Engineer: This site on a Methanonatronarchaeaceae pyrimidine dimer DNA glycosylase/endonuclease V mixes hydrophobic side chains with charges of both signs. How does an antibody Fv cover the former without burying the latter unpaired?

Target: MRMWMVDPELMCMQHILGEHREIHALVGSIKRTKPSYEGCERHRNNLVGLARDGFIELKSLKKRHEELAKYFKNHSSPIEEVPSLEFLPKEVKIAKVDRGKAIQDLVDRPESCRPEGGCRDKILE

Starting Fv: VH: QVQLQESGPGLVKPSETLSLTCAVSGYTDLEKVSLGWIRQPPGKGLEWIGSILLAVFKGYNPSLKSRVTISVDTSKNQFSLKLSSVTAADTAVYYCAGRVVRRKDNKNWGQGTLVTVSS VL: QSVLTQPPSVSAAPGQKVTISCSGSSSNIGNRNVSWYQQLPGTAPKLLIYDNNKRPSGIPDRFSGSKSGTSATLGITGLQTGDEADYYCGTTSDKYQPVFGGGTKLEIK

Structure prediction before any mutation:
Amino acid sequence: MRMWMVDPELMCMQHILGEHREIHALVGSIKRTKPSYEGCERHRNNLVGLARDGFIELKSLKKRHEELAKYFKNHSSPIEEVPSLEFLPKEVKIAKVDRGKAIQDLVDRPESCRPEGGCRDKILE
Amino acid sequence: QVQLQESGPGLVKPSETLSLTCAVSGYTDLEKVSLGWIRQPPGKGLEWIGSILLAVFKGYNPSLKSRVTISVDTSKNQFSLKLSSVTAADTAVYYCAGRVVRRKDNKNWGQGTLVTVSS
Amino acid sequence: QSVLTQPPSVSAAPGQKVTISCSGSSSNIGNRNVSWYQQLPGTAPKLLIYDNNKRPSGIPDRFSGSKSGTSATLGITGLQTGDEADYYCGTTSDKYQPVFGGGTKLEIK
Repeated sequence: MRMWMVDPELMCMQHILGEHREIHALVGSIKRTKPSYEGCERHRNNLVGLARDGFIELKSLKKRHEELAKYFKNHSSPIEEVPSLEFLPKEVKIAKVDRGKAIQDLVDRPESCRPEGGCRDKILE
Repeated sequence: QVQLQESGPGLVKPSETLSLTCAVSGYTDLEKVSLGWIRQPPGKGLEWIGSILLAVFKGYNPSLKSRVTISVDTSKNQFSLKLSSVTAADTAVYYCAGRVVRRKDNKNWGQGTLVTVSS
Repeated sequence: QSVLTQPPSVSAAPGQKVTISCSGSSSNIGNRNVSWYQQLPGTAPKLLIYDNNKRPSGIPDRFSGSKSGTSATLGITGLQTGDEADYYCGTTSDKYQPVFGGGTKLEIK
């Protein structure tokens, strides 16, 4: 699970749709951090790993979803409220996406784009 | 159109660090700008030194990478170059250049500044 | 030596036409857009052509660009004495690094 936090105008549609899907998965993962949820510790640990890798920025989830949703022709699933982050360590609550790494990965993986190289071409040209 | 102005010492002693600053104006959101340093030895062609895209993504000429540091200060709209361990071969006119990403028609260059490496 | 190859010089009379070639490879020109820069004596380079054949605002249509395969061409018609300059082609390699031609000096006789 990762967020790109790159301007969507610099991303191909497949990455825009993919990040939108990952944001909904992150919302679900945050809900499963509650102490009453069986396996809550695994979900917390996964989110810590993603935060340390520079892949997620949970305080920006709603804003980023709204930004990506502008690129859809049909209705996107809304995020009315982001779940509470209260059961997560401070390092996860304040984590930011490593945008330099995100740009590098988009540029280095042209085969993951549709059309191929779409993000790379928009970013570099 | 992005406006660019180089500044820094015109004379640097061998083995010291060349340090230049590029003032960026005419556009204030450096997170949407591509900025680069290019140099031109007297009577010779253009050589790319390094670039920073979107304030975070850096690239360097491999032949210079071990000696080059580039950075951007978004609060001051400044783009900087440091080149360590200079020799006479580093004598050149140094340009900064930039454009708004997605605005390929508005790439602009500063006037350039001559840096001479001499004792 | 330059990654992109240009003739060292070309010359022509006022009013004539000239072309300047830029030869590269599949790792640069073959897969990337080409730009051209004009450098008048004692001045900084100025963008003349981008995206192979497009002119920025303020560049007259007597300047033209084209690309075929791994080569690019700058065309200048109606030559004027003020066109006397060095001309550089540039692009980005497959390793995302800007590369330039060695430059072509245009002399107007």

Analyst: Every structure and outcome here is computed, not measured. HC and LC mark the antibody's heavy and light chains, each numbered sequentially; unprefixed residues belong to the target.

Engineer: The first trial is HC R99->K with HC R102->S: keep or toss?

Analyst: Either; predicted binding is about the same, so the start remains the working design. HC 99 only grazes the target either way. Serine at HC 102 gives up packing on E9 and L10 and a hydrogen bond to the E9 backbone, but removes a positive charge near K122. Those effects may cancel.

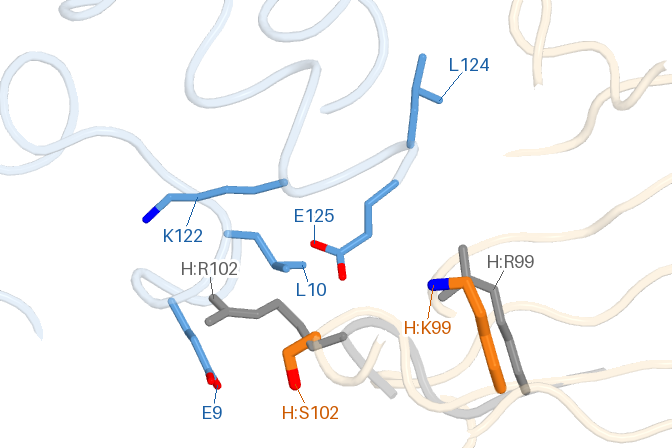
HC R102->S and HC R99->K, with old side chains gray, new ones orange and target E9, L10, K122, L124 and E125 blue. Only one of the repeated predictions is pictured each time, with dashes for its possible hydrogen bonds; the description keeps to bonds found in a majority of the models.

Engineer: Is the variant with HC L53->Y and LC T92->I a poorer binder?

Analyst: No, it is predicted to bind better and becomes the working design. HC 53 shifts from I123 to L124, and LC I92 reaches E125, which threonine does not. HC F57 adds V107 and L124, and LC Y96 hydrogen-bonds to D121, though HC K32 loses its D7 salt bridge. Broader packing probably helps, but neither mutation can take sole credit.

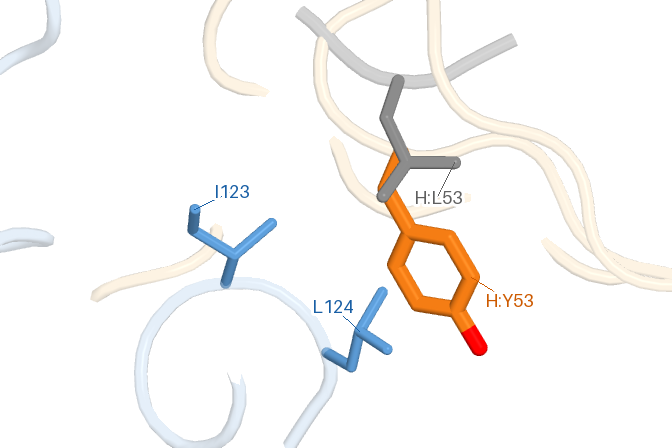
HC L53->Y beside target I123 and L124.

Engineer: Do HC T28->S and HC N106->L compromise recognition?

Analyst: No, modelled recognition is essentially unaffected, and neither is adopted. Both positions lack steady target contact before and after. A new hydrogen bond from LC Y96 to R120 brings no evident benefit.

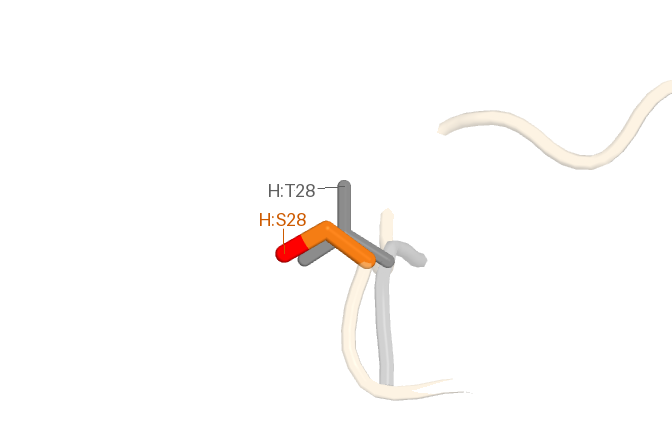
HC T28->S, with no target residue close enough to draw.

Engineer: If HC K32->R, HC R103->K and HC D105->E were the only differences, would binding remain the same?

Analyst: Yes, it is expected to, so the working design stands. HC R32 forms salt bridges with D7 and E9, where lysine only brushes D7; the cost of shedding water may offset them. The other two positions stay off the target.

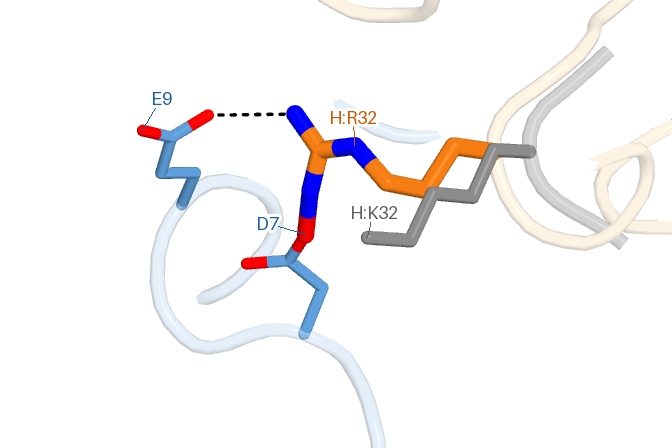
HC K32->R beside target D7 and E9.

Engineer: HC Y53->W, HC R99->E and LC R32->W: keep or toss?

Analyst: Toss; predicted binding worsens greatly. In the working design, HC Y53 rests on L124, HC R99 hydrogen-bonds to the E125 backbone, and LC R32 pairs with D121 and E125. The variant cannot be placed reliably, so its contacts are unknown. Losing two arginines and adding an acid near that acidic patch is a plausible cause, as is tryptophan's bulk.

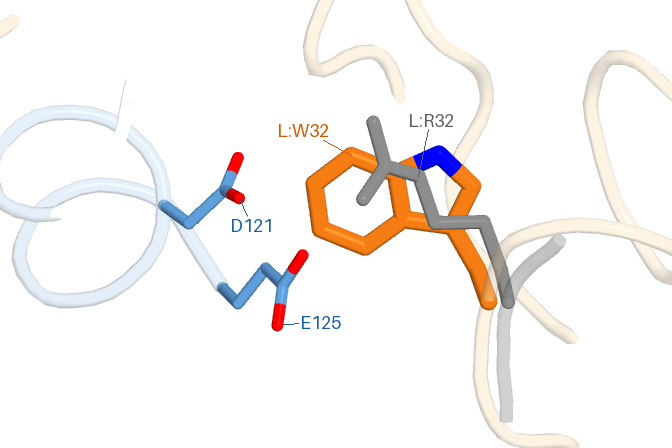
LC R32->W laid onto the working design's pose, beside target D121 and E125.

Engineer: Do HC K32->N and LC Y96->F make a poorer binder?

Analyst: Yes, a poorer one in the prediction, so both are dropped. HC 32 loses only a faint touch on D7. LC F96 still lies against R120 and L124 but lacks the hydroxyl that bonds to D121. That seems the likelier cost, despite new backbone hydrogen bonds from HC E31 and HC L54 to target R99.

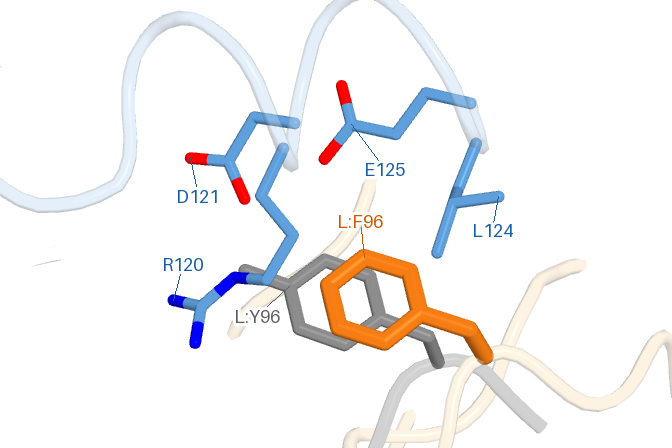
LC Y96->F among target R120, D121, L124 and E125.

Engineer: Is recognition compromised by HC E31->N with HC G59->L?

Analyst: No, computed recognition improves, and both join the working design. HC 31 loses its salt bridge to target R99, and HC 59 has no steady contact either way, so their own contacts don't explain it. The benefit may be indirect: HC V101 now meets I123, and HC K104 forms a salt bridge with E125.

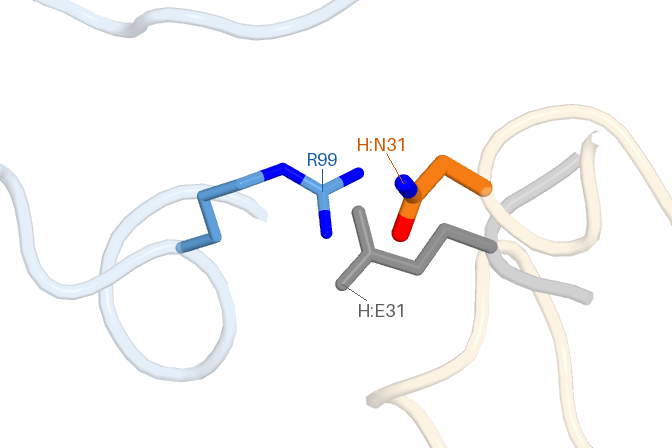
HC E31->N beside target R99.

Engineer: With only HC L54->I, LC I92->K and LC Y96->G changed, would binding hold steady?

Analyst: No, it is predicted to decrease, and none is kept. HC I54 retains L10 and I103 but loses I123 and the backbone hydrogen bond to target R99. Glycine at LC 96 removes the side chain covering R120, D121 and L124. LC K92 keeps E125 and bonds to the L124 backbone, apparently too little compensation.

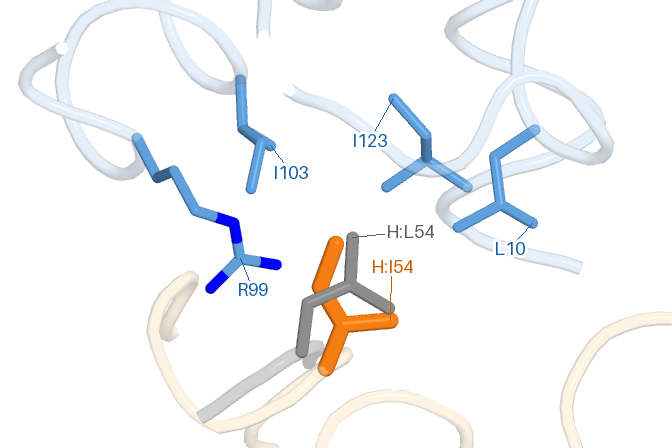
HC L54->I among target L10, R99, I103 and I123.

Engineer: Keep or toss HC Y53->F, HC L54->I and LC I92->V?

Analyst: Toss; modelled binding worsens. HC F53 preserves the L124 contact, but HC I54 again loses I123 and target R99, and the shorter LC V92 lets go of E125. Even conservative swaps alter reach and branching, which probably loosens the fit.

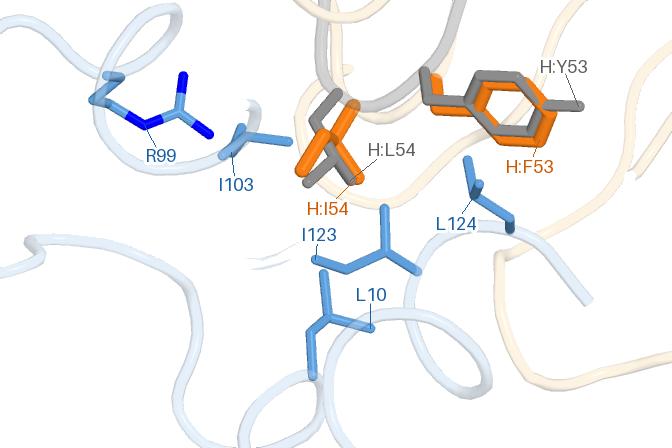
HC L54->I and HC Y53->F with target L10, R99, I103, I123 and L124.

Engineer: Is the HC K32->R, HC Y53->M variant poorer than the working design?

Analyst: Yes, it is a poorer predicted binder and is set aside. HC R32 gains salt bridges to D7 and E9, and HC M53 still touches L124. However, HC F57 loses V107, and both LC R32 and LC Y96 lose their bonds to D121. A rigid ring at HC 53 may support that arrangement better than flexible methionine.

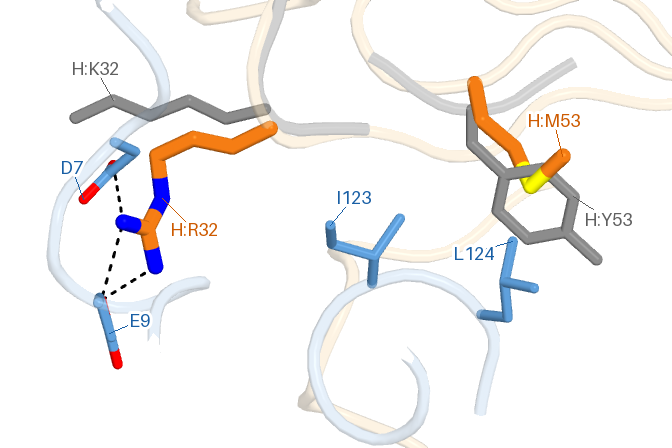
HC Y53->M and HC K32->R with target D7, E9, I123 and L124.

Engineer: Do HC L30->F, HC K32->R and HC K107->E compromise recognition?

Analyst: No, predicted recognition improves, and all three carry forward. HC R32 packs and pairs with D7, which lysine does not, while HC 30 and HC 107 remain off the target. HC N31 and HC V56 engage target R99, and HC L59 reaches L124. The same arginine appears in earlier trials without a gain, so the credit belongs to the combination.

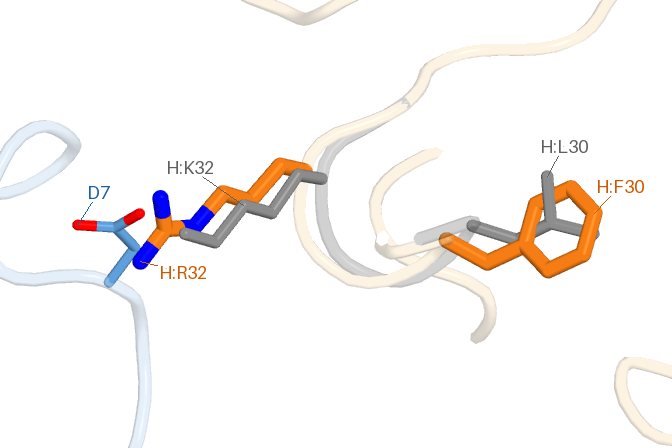
HC K32->R and HC L30->F with target D7.

Engineer: If only HC L54->V, HC R102->Y and LC Y96->R differed, would binding stay the same?

Analyst: No, it is expected to fall sharply, so they are discarded. HC V54 loses L10 and I123, and HC 102 trades L10 and K122 for E9. LC R96 replaces tyrosine's hydrogen bonds with salt bridges to D121 and E125, but puts positive charge beside R120. Thinner packing and repulsion plausibly outweigh the new pairs.

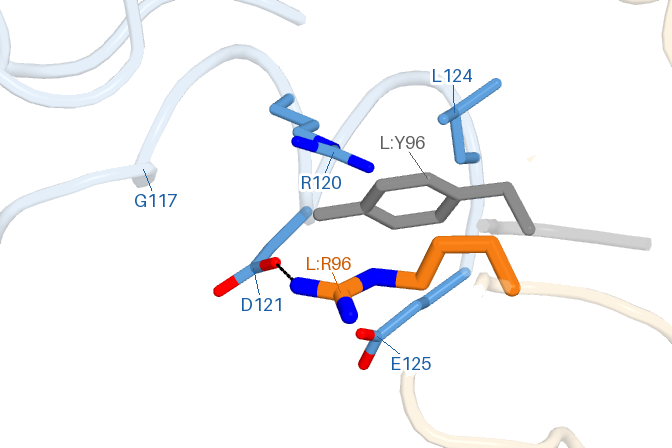
LC Y96->R among target R120, D121, L124 and E125.

Engineer: HC L54->I, LC R32->K and LC Y96->L: keep or toss?

Analyst: Toss; computed binding is far worse. LC K32 maintains the D121 and E125 salt bridges but sits near the positive R120. LC L96 touches R120 and L124 without tyrosine's hydrogen bonds, and HC I54 again gives up I123 and target R99. All three may contribute.

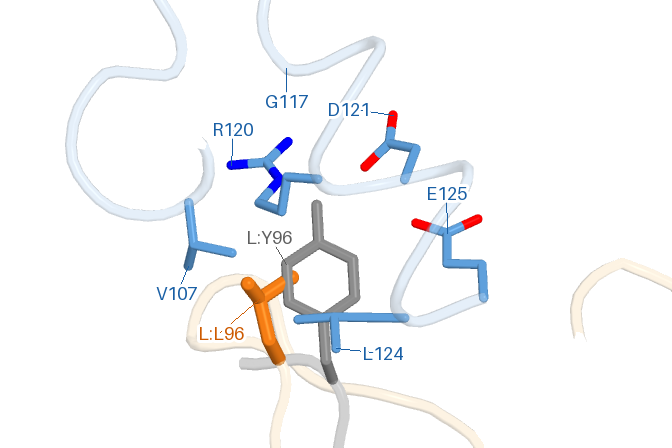
LC Y96->L among target V107, R120, D121, L124 and E125.

Engineer: Is a variant with HC Y53->D, HC F57->L and LC Y96->R a poorer binder?

Analyst: Yes, far poorer by prediction, so the working design stays. HC D53 leaves L124, and HC L57 holds I103 but loses Q104, V107 and L124. LC R96 retains only L124. Removing three rings probably uncovers much of the hydrophobic patch.

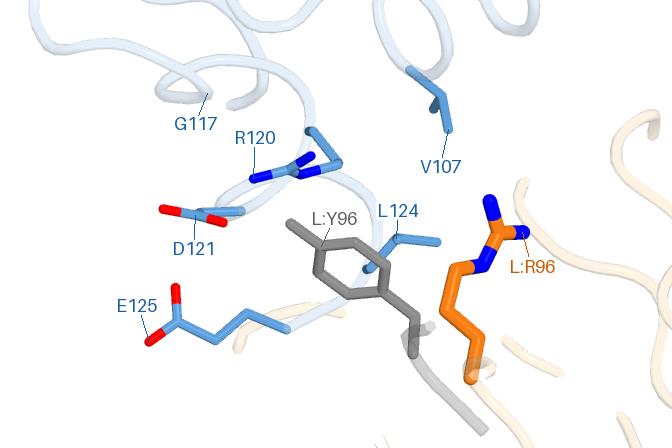
LC Y96->R with target V107, R120, D121, L124 and E125.

Engineer: Does recognition suffer with LC S93->D and LC K95->S?

Analyst: No, it is modelled as about equal, and neither is adopted. These positions have no steady target contact in either form, which may be why the charge changes are tolerated.

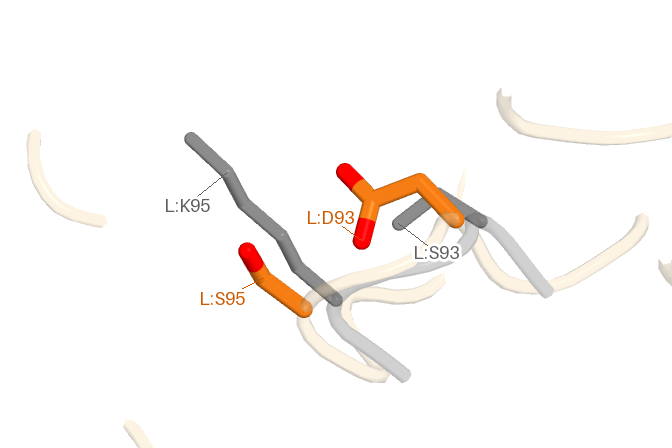
LC S93->D and LC K95->S, with no target residue close enough to draw.

Engineer: Would binding remain the same with just HC T28->S and HC D105->E?

Analyst: Yes, predicted binding is much the same, so the working design is unchanged. Neither position engages the target before or after. HC K104 loses its E125 salt bridge, suggesting that this pair is dispensable.

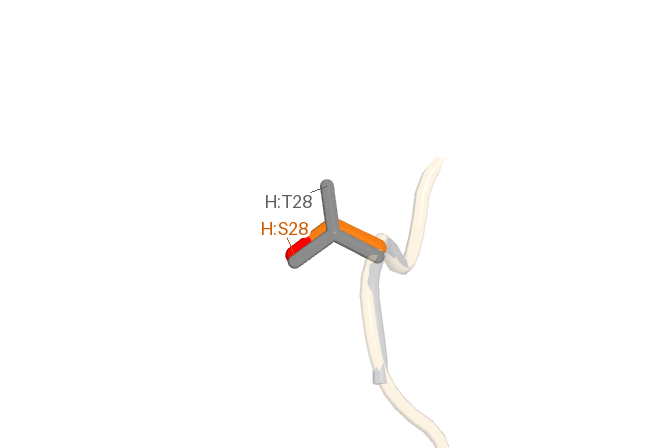
HC T28->S, with no target residue within drawing range.

Engineer: Which design comes out best overall?

Analyst: The one carrying HC L30->F, HC E31->N, HC K32->R, HC L53->Y, HC G59->L, HC K107->E and LC T92->I. It is predicted to bind far better than the start, with a confidently modelled interface.

Final Fv: VH: QVQLQESGPGLVKPSETLSLTCAVSGYTDFNRVSLGWIRQPPGKGLEWIGSIYLAVFKLYNPSLKSRVTISVDTSKNQFSLKLSSVTAADTAVYYCAGRVVRRKDNENWGQGTLVTVSS VL: QSVLTQPPSVSAAPGQKVTISCSGSSSNIGNRNVSWYQQLPGTAPKLLIYDNNKRPSGIPDRFSGSKSGTSATLGITGLQTGDEADYYCGTISDKYQPVFGGGTKLEIK

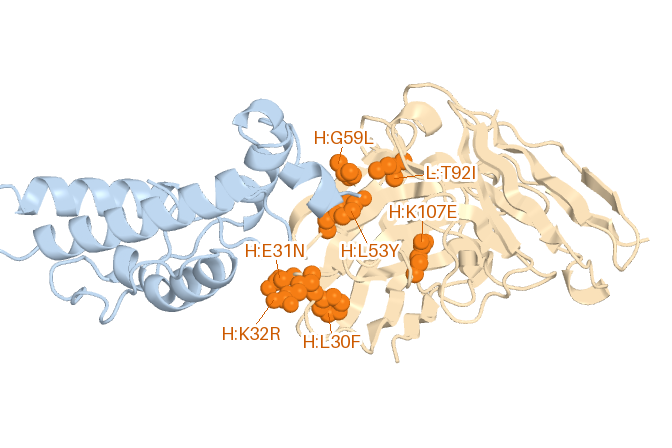
The whole final complex, with the target pale blue, the binder pale orange and side chains that differ from the start as orange spheres.

Engineer: What does this target want from a binder?

Analyst: The mutations come in groups, so single-position preferences are inferences. The predictions favor a hydrophobic CDR-H2: tyrosine at HC 53 against L124, leucine at HC 54 across L10, I103 and I123, and phenylalanine at HC 57 spanning I103, V107 and L124.

Around D121 and E125, they favor tyrosine at LC 96 for both packing and hydrogen bonding, isoleucine at LC 92 for reach, arginine at LC 32 and a basic residue at HC 99. Arginine at HC 32 suits D7, though extra salt bridges do not reliably help.

The predictions argue against removing those rings, putting beta-branched residues at HC 54, stripping positive charge from the acidic patch or bringing it close to R120. Every variant that replaces LC Y96 or HC L54 is predicted to bind worse.